# Replacements in a nanobody against a restriction endonuclease

The target is a restriction endonuclease from *Chromatium okenii*.

Target sequence: MSPIQYEQYCAKILNHTGWRARTTVASGDQGADVFAEKNGIIVVIQCKLYYSANVGNKAVQEVYAAKGFYNAHKAFVVSNASYTNSACQLASKLGVFLIHHDDLNRLDSLLVSSAS

Starting nanobody, numbered sequentially like the target: QVQLVESGGGSVQAGGSLRLSCAASGTIGNFLNMGWFRQAPGKEREGVAALYTGDGSTYYADSVKGRFTVSLDNAKNTVYLQMNSLKPEDTALYYCAATPVLLRNPFNPRNYAYWGQGTQVTVSA

This is the structural model for those sequences.
Amino acid sequence: MSPIQYEQYCAKILNHTGWRARTTVASGDQGADVFAEKNGIIVVIQCKLYYSANVGNKAVQEVYAAKGFYNAHKAFVVSNASYTNSACQLASKLGVFLIHHDDLNRLDSLLVSSAS
Amino acid sequence: QVQLVESGGGSVQAGGSLRLSCAASGTIGNFLNMGWFRQAPGKEREGVAALYTGDGSTYYADSVKGRFTVSLDNAKNTVYLQMNSLKPEDTALYYCAATPVLLRNPFNPRNYAYWGQGTQVTVSA
């Protein structure tokens, strides 16, 4: 699976669960690969497909910037891989969520108890 | 500057109860997993109880089911571990842990980004 196919796969899961999701044309430059909306809530997502590496804090930096650019309510990094400690620490400070693509099918339940 | 601070440890006779608290400080709206681990001398650190903060699902090690209850007070950013019917084998250093990662195995300590300093629980026969 290519990185572009992975982004499309993530958007497809969200569309099947009631989100209005699309891949972005400016991925990397603005820091999000998927933009999604449901019930007035906007989320931005950076997708990382890795086979032999963990996701570092750069992905967190990118999606945080995308949150600001798109005026999104929440920001996620989605990956098939694990996350480094530095990615986890930065995500906690910036309010970024770190999940696996299998968790996309229940994204709205992850947001129920999150006030901000 | 996320910090986890445990309290409530101490010494108790077998059959007694203790309530551990873990206060999380800083701006922390995105922890998806929080939990309690313990480590006895000469043993590996093991998961005791955990929760998913989004839906409130709780998980327990078999050795503590029915005796321990984990809970979260979102307003205070505090996780509790109510420990009832304590046994000498529950003696350990108890750690609170948290992560912004949604975990498939909430008892794997490698997946937690933040750890408290630990609080000692000692259960005498």
């Amino acid at each position: 699976m290519s990185p572009i196919q992975y982004e499309q796969y993530c958007a497809k899961i969200l569309n099947h669960t009631g989100w209005r999701a699309r891949t972005t044309v400016a991925s990397g430059d603005q820091g999000a690969d998927v933009f999604a909306e449901k019930n007035g809530i906007i989320v931005v997502i950076q997708c990382k497909l890795y086979y032999s590496a963990n996701v570092g804090n750069k992905a967190v930096q990118e999606v945080y910037a995308a949150k600001g650019f798109y005026n999104a309510h929440k920001a996620f990094v989605v990956s098939n891989a694990s996350y480094t400690n530095s990615a986890c620490q930065l995500a906690s400070k910036l309010g970024v969520f770190l999940i696996h693509h299998d968790d996309l099918n229940r994204l709205d339940s992850l947001l129920v108890s999150s006030a901000s | 500057q996320v910090q986890l601070v445990e309290s409530g440890g101490g010494s108790v006779q077998a059959g007694g109860s203790l309530r551990l608290s873990c206060a999380a400080s800083g701006t922390i709206g995105n922890f998806l997993n929080m939990g309690w681990f313990r480590q006895a001398p000469g043993k590996e650190r093991e998961g005791v109880a955990a929760l998913y903060t989004g839906d409130g699902s709780t998980y327990y090690a078999d050795s503590v089911k029915g005796r321990f209850t984990v809970s979260l007070d979102n307003a205070k950013n505090t996780v509790y571990l109510q420990m009832n019917s304590l046994k000498p084998e529950d003696t350990a250093l108890y750690y609170c842990a948290a992560t912004p990662v949604l975990l498939r195995n909430p008892f794997n300590p490698r997946n937690y980004a933040y750890w408290g300093q630990g609080t000692q629980v000692t259960v005498s026969a």

All structures and outcomes here come from prediction rather than from measurement.

## What follows from glycine 54 to serine, aspartate 55 to tyrosine and asparagine 111 to glutamate?

The calculation favors this design, which becomes the reference, the best so far and the base for further replacements. In the binder's CDR2 loop, Asp55 has no stable contact, whereas Tyr55 lies against target Arg106, Ser109 and Leu110. Ser54 also settles on Leu110, which glycine only grazes, while position 111 stays unengaged. Covering this helix with an aromatic ring plausibly helps, though no replacement is isolated.

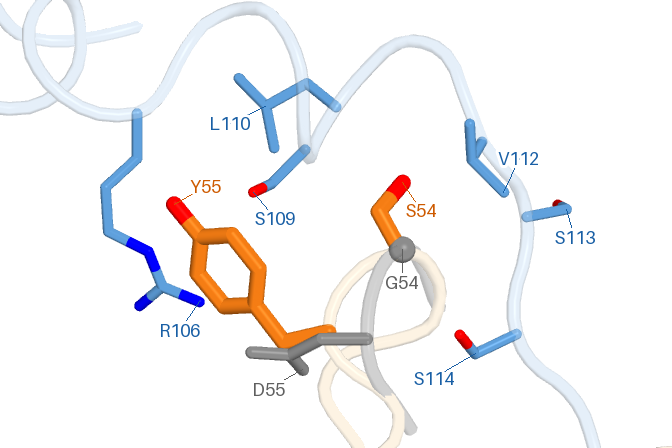
Glycine 54 to serine and aspartate 55 to tyrosine, with old side chains gray, new ones orange and target residues, including Arg106 and Leu110, blue. In every panel, a dashed line is a polar contact in that particular model; the discussion ignores those that don't recur across predictions.

## How do asparagine 33 to threonine, tyrosine 55 to aspartate and valine 101 to isoleucine fare?

They are disfavored. Ile101 adds target Cys88 to valine's contacts with Tyr83 and Leu98, and position 33 remains unengaged. Asp55, however, only brushes target Arg106, so the lost tyrosine packing is the likeliest cost.

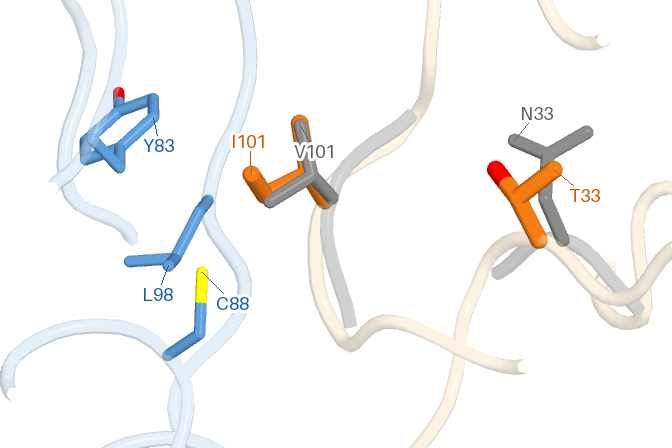
Valine 101 to isoleucine and asparagine 33 to threonine, with target Tyr83, Cys88 and Leu98.

## What about asparagine 30 to phenylalanine and proline 100 to tryptophan?

The pair is strongly disfavored, and no reliable complex emerges. In the reference, binder Asn30 hydrogen-bonds to the backbone of target Ala91 and Val96, while binder Pro100 fits against Cys88 and Ala91. Phenylalanine cannot make those bonds, and two large rings may crowd the site.

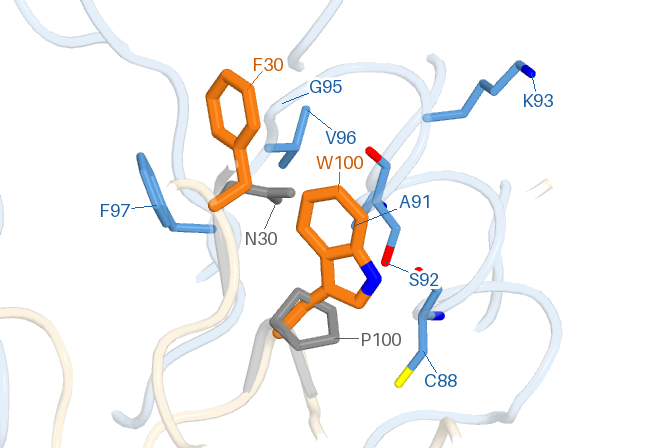
Asparagine 30 to phenylalanine and proline 100 to tryptophan, overlaid on the earlier pose near target Ala91 and Val96.

## What comes of threonine 27 to lysine, glycine 56 to proline, arginine 104 to tyrosine and alanine 113 to proline?

The calculation heavily disfavors the design and cannot place it confidently. Tyrosine cannot keep binder Arg104's salt bridge to target Asp102, and prolines may distort the loops, including where binder Ala113 meets target Cys88. Positions 27 and 56 have little contact to lose.

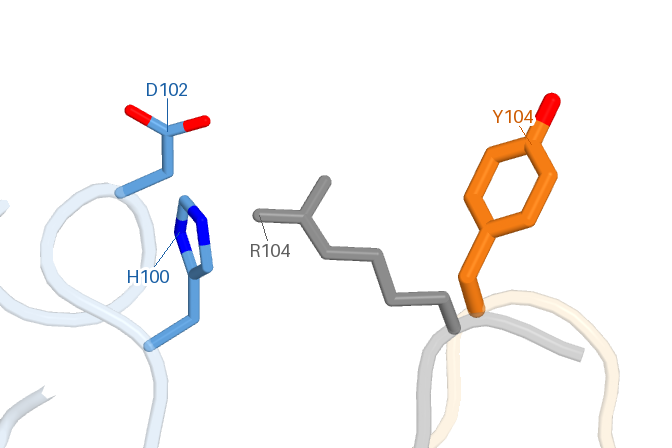
Arginine 104 to tyrosine, overlaid on the earlier pose beside target His100 and Asp102.

## Do threonine 27 to glycine and leucine 102 to isoleucine matter?

The result is about level, so the reference stays. Like leucine, binder Ile102 pairs its backbone with target Leu98 and touches Ile99, Asp103 and Leu110, suggesting that a similar hydrophobic side chain serves. Gly27 gives up only a glancing contact with target Ser92.

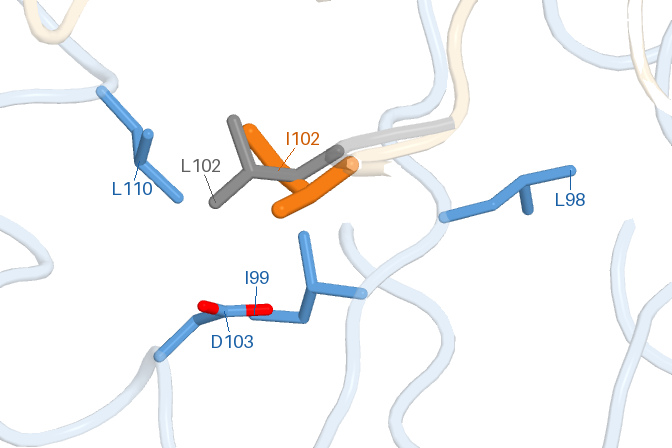
Leucine 102 to isoleucine, with target Leu98, Ile99, Asp103 and Leu110.

## What happens with proline 100 to asparagine and tyrosine 114 to arginine?

This design is favored and becomes the reference. In CDR3, Asn100 keeps the backbone bond to target Leu98, adds hydrogen bonds to the backbone of Ala91 and Val96, and rests against Ser92 and Phe97. Its amide appears to take over bonds that binder Asn30 loses. Arg114 still hydrogen-bonds to target Ser92 but lacks tyrosine's packing. The two effects cannot be separated.

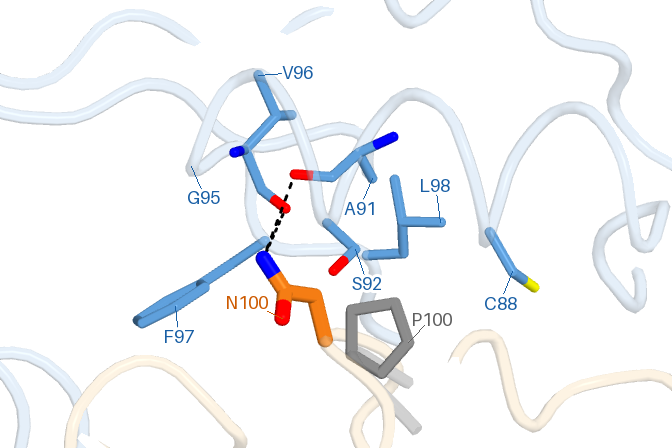
Proline 100 to asparagine, with target Ala91, Val96, Phe97 and Leu98.

## How do glycine 29 to serine, asparagine 33 to threonine, serine 54 to tryptophan and asparagine 105 to proline fare?

The calculation favors them, and all four enter the reference. Where Ser54 meets only target Leu110, Trp54 also reaches Phe76, Ile99, Asp103, Arg106, Leu107 and Ser109, a largely hydrophobic patch suited to an indole ring. The binder shifts, and its Tyr55 hydrogen-bonds to target Asp103. The other replacements make little or no contact, but may contribute through loop shape.

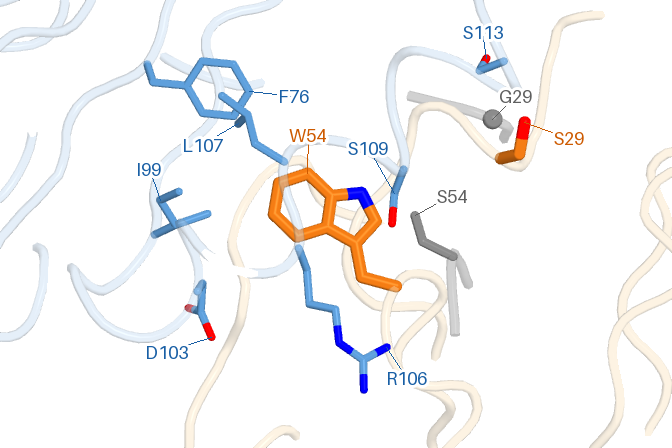
Serine 54 to tryptophan and glycine 29 to serine, with target Phe76, Ile99, Leu107 and Ser113.

## What about leucine 32 to isoleucine, valine 101 to methionine, leucine 102 to phenylalanine and alanine 113 to isoleucine?

The set is strongly disfavored, leaving the pose uncertain. All four original residues touch the target: Leu32 at Phe97, Val101 at Cys88 and Leu98, Leu102 at Ile99 and Asp103, and Ala113 at Gln89. Since the replacements remain hydrophobic, size and shape probably matter.

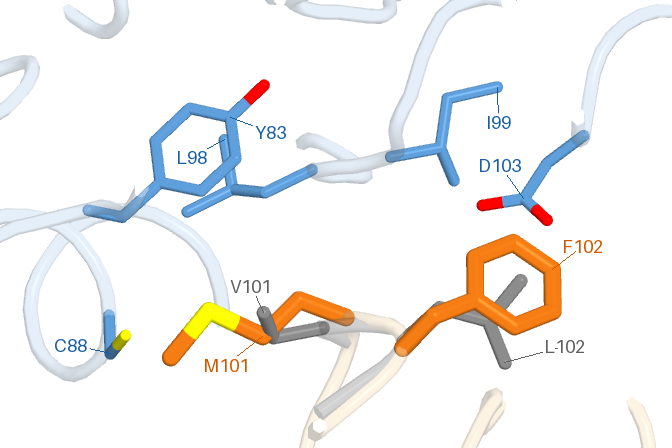
Leucine 102 to phenylalanine and valine 101 to methionine, overlaid on the earlier pose near target Leu98 and Ile99.

## What follows from tyrosine 55 to tryptophan, asparagine 100 to valine, glutamate 111 to arginine and alanine 113 to glutamine?

The calculation sharply disfavors this design and finds no dependable pose. Valine lacks the amide that bonds to target Val96, and tryptophan may not reproduce tyrosine's bond to target Asp103. The other two replacements could disturb packing on target Cys88 and Gln89.

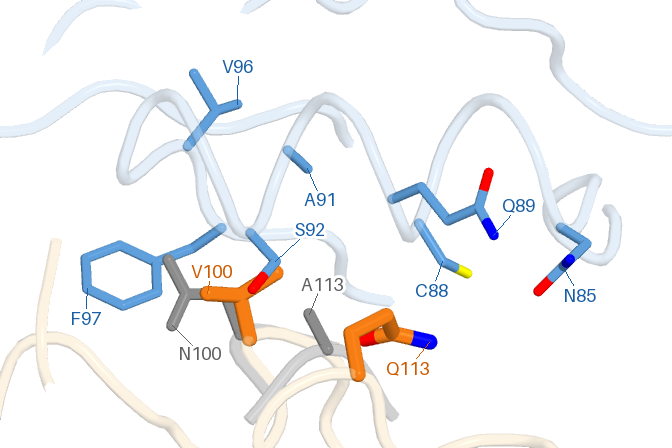
Asparagine 100 to valine and alanine 113 to glutamine, with target Gln89, Ser92 and Val96.

## What comes of tryptophan 54 to serine, phenylalanine 107 to proline and asparagine 108 to arginine?

They are strongly disfavored, with no trustworthy placement. Losing Trp54's broad packing is a tempting explanation, since binder Phe107 has no stable contact and Asn108 only skims target Asn85. Yet those CDR3 replacements could also upset the loop's shape.

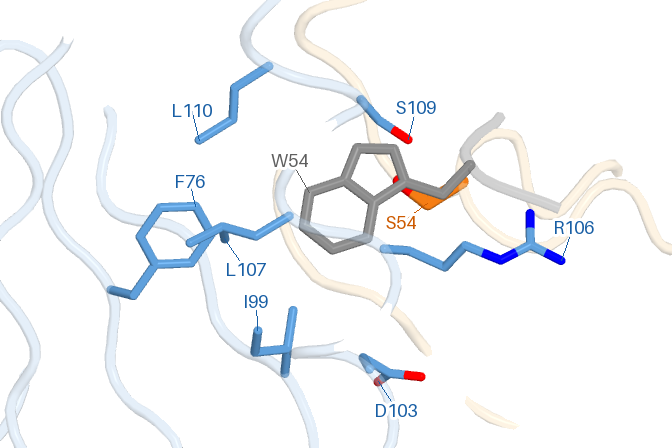
Tryptophan 54 to serine, overlaid on the earlier pose near target Phe76, Ile99 and Leu110.

## How do leucine 32 to methionine, leucine 102 to alanine, asparagine 108 to glycine and arginine 110 to leucine fare?

This design is heavily disfavored. Met32 loosens the contact with target Phe97, and Ala102 keeps its backbone bond but no longer reaches target Asp103. Binder Leu110 preserves arginine's contacts, and Gly108 loses only a faint one. Thinner packing at positions 32 and 102 is a plausible cause.

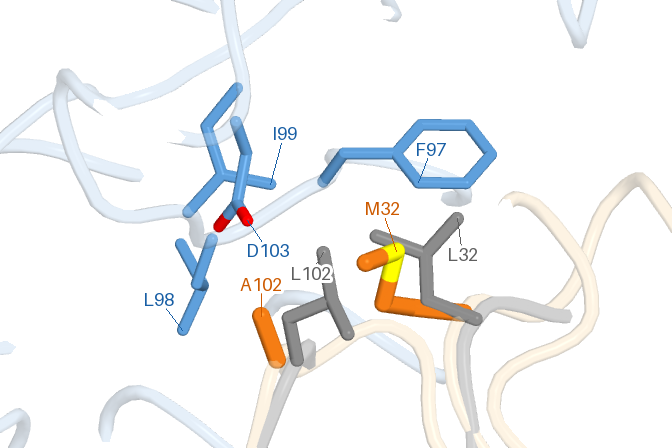
Leucine 102 to alanine and leucine 32 to methionine, with target Phe97, Ile99 and Asp103.

## What happens with tryptophan 54 to serine, leucine 103 to alanine and phenylalanine 107 to proline?

The calculation shows no clear preference, and the reference is kept. Ser54 retains only target Leu110, but binder Tyr55 regains target Ser109 and Leu110, perhaps compensating. Binder positions 103 and 107 have little contact before or after. Despite its reach, Trp54 appears dispensable in this setting.

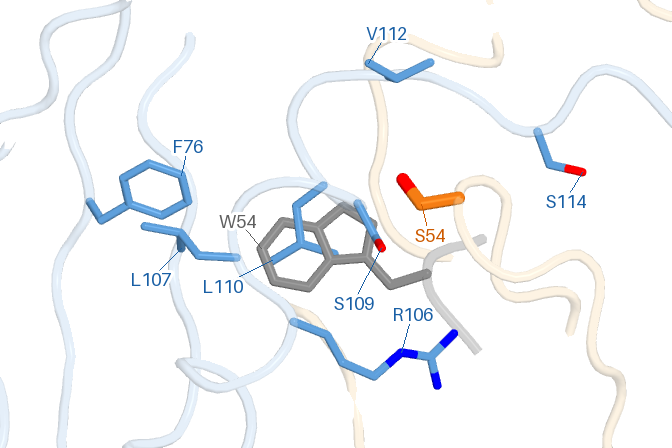
Tryptophan 54 to serine, with target Phe76, Arg106 and Leu110.

## What about tryptophan 54 to glutamate and valine 101 to alanine?

The pair is strongly disfavored, and the binder shifts. Glu54 touches only target Leu110, while Ala101 keeps target Leu98 but loses Cys88. Because serine can be tolerated at 54, a charge beside the hydrophobic patch, or reduced packing at 101, seems a better explanation than the missing ring alone.

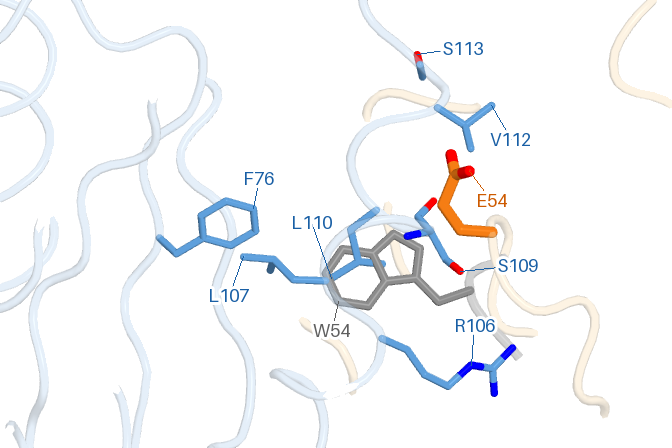
Tryptophan 54 to glutamate, with target Phe76, Leu107 and Leu110.

## What follows from leucine 103 to methionine, tyrosine 112 to glycine and alanine 113 to proline?

The calculation disfavors them by a wide margin and yields no reliable complex. Binder Leu103 only grazes target Cys88, but Tyr112's backbone bonds to target Gln89, which Ala113 also touches. A flexible glycine beside a constrained proline may misalign this stretch.

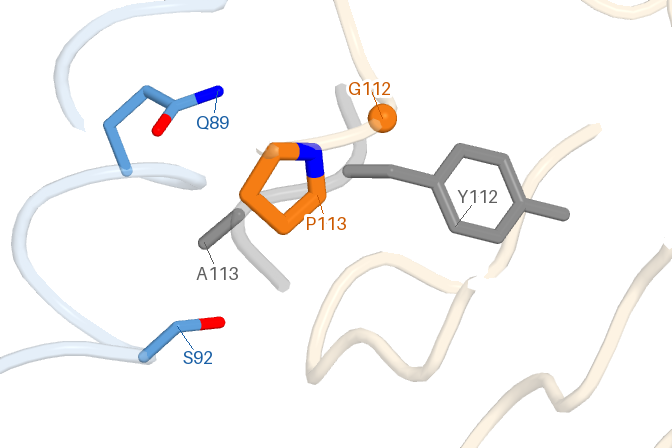
Alanine 113 to proline and tyrosine 112 to glycine, overlaid on the earlier pose beside target Gln89 and Ser92.

## Do phenylalanine 107 to proline and asparagine 108 to arginine matter?

They are strongly disfavored, with no convincing pose. The original contacts, just a light touch on target Asn85, do not explain this. Pro107 is tolerated alongside Ser54 and Ala103, so suspicion falls on Arg108, alone or with the proline. That could also explain the earlier design carrying this pair.

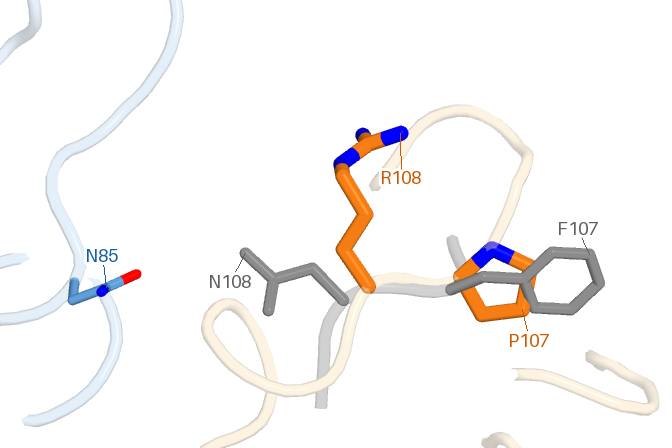
Asparagine 108 to arginine and phenylalanine 107 to proline, with target Asn85.

## What comes of leucine 32 to aspartate, threonine 99 to isoleucine and leucine 102 to isoleucine?

The design is heavily disfavored and cannot be placed with confidence. Ile102 is tolerated in an earlier design, so a likelier cause is charged Asp32 replacing a hydrophobic contact with target Phe97. Binder Thr99 scarcely meets target Ser92, though replacing it could alter CDR3.

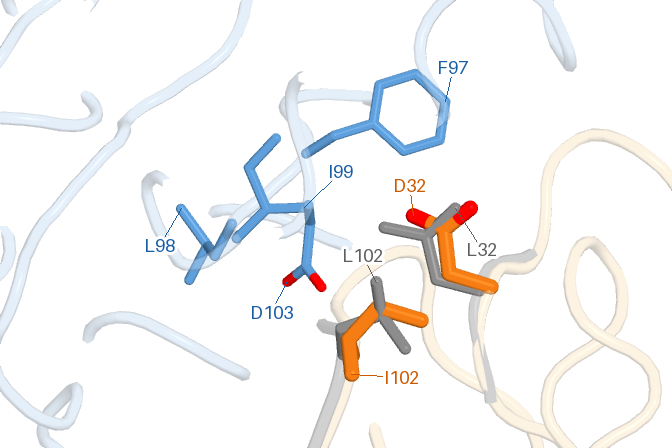
Leucine 102 to isoleucine and leucine 32 to aspartate, overlaid on the earlier pose near target Phe97 and Ile99.

## What does this target want from a binder?

The best design carries Ser29, Thr33, Trp54, Tyr55, Asn100, Pro105, Glu111 and Arg114. It is strongly favored over the start, and its interface is confidently predicted.

Its sequence: QVQLVESGGGSVQAGGSLRLSCAASGTISNFLTMGWFRQAPGKEREGVAALYTWYGSTYYADSVKGRFTVSLDNAKNTVYLQMNSLKPEDTALYYCAATNVLLRPPFNPREYARWGQGTQVTVSA

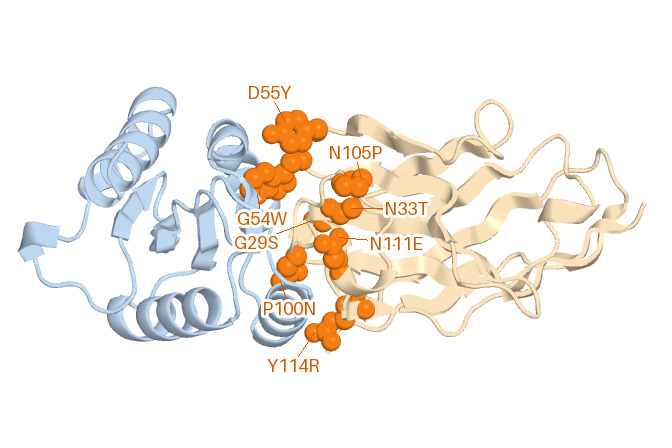
The final complex, with the target pale blue, the binder pale orange and side chains that differ from the start as orange spheres.

The predictions favor a CDR3 whose backbone pairs with target Leu98 at binder positions 100 and 102, with a hydrogen-bonding asparagine at 100, valine at 101 and leucine or isoleucine at 102. Nearby, binder Leu32 covers target Phe97, Arg104 offers a positive charge to a target aspartate, and binder residues 110 to 113 follow the helix bearing target Gln89. In CDR2, they favor tyrosine at 55 against target Arg106 and an uncharged residue at 54, where tryptophan reaches furthest but serine can serve.

Designs with acidic residues at binder positions 32 or 54, alanine or bulkier side chains such as methionine and phenylalanine at 101 and 102, tryptophan at 100, arginine at 108 or proline at 113 are all strongly disfavored. Each of these comes with other replacements, so the individual cautions remain inferences.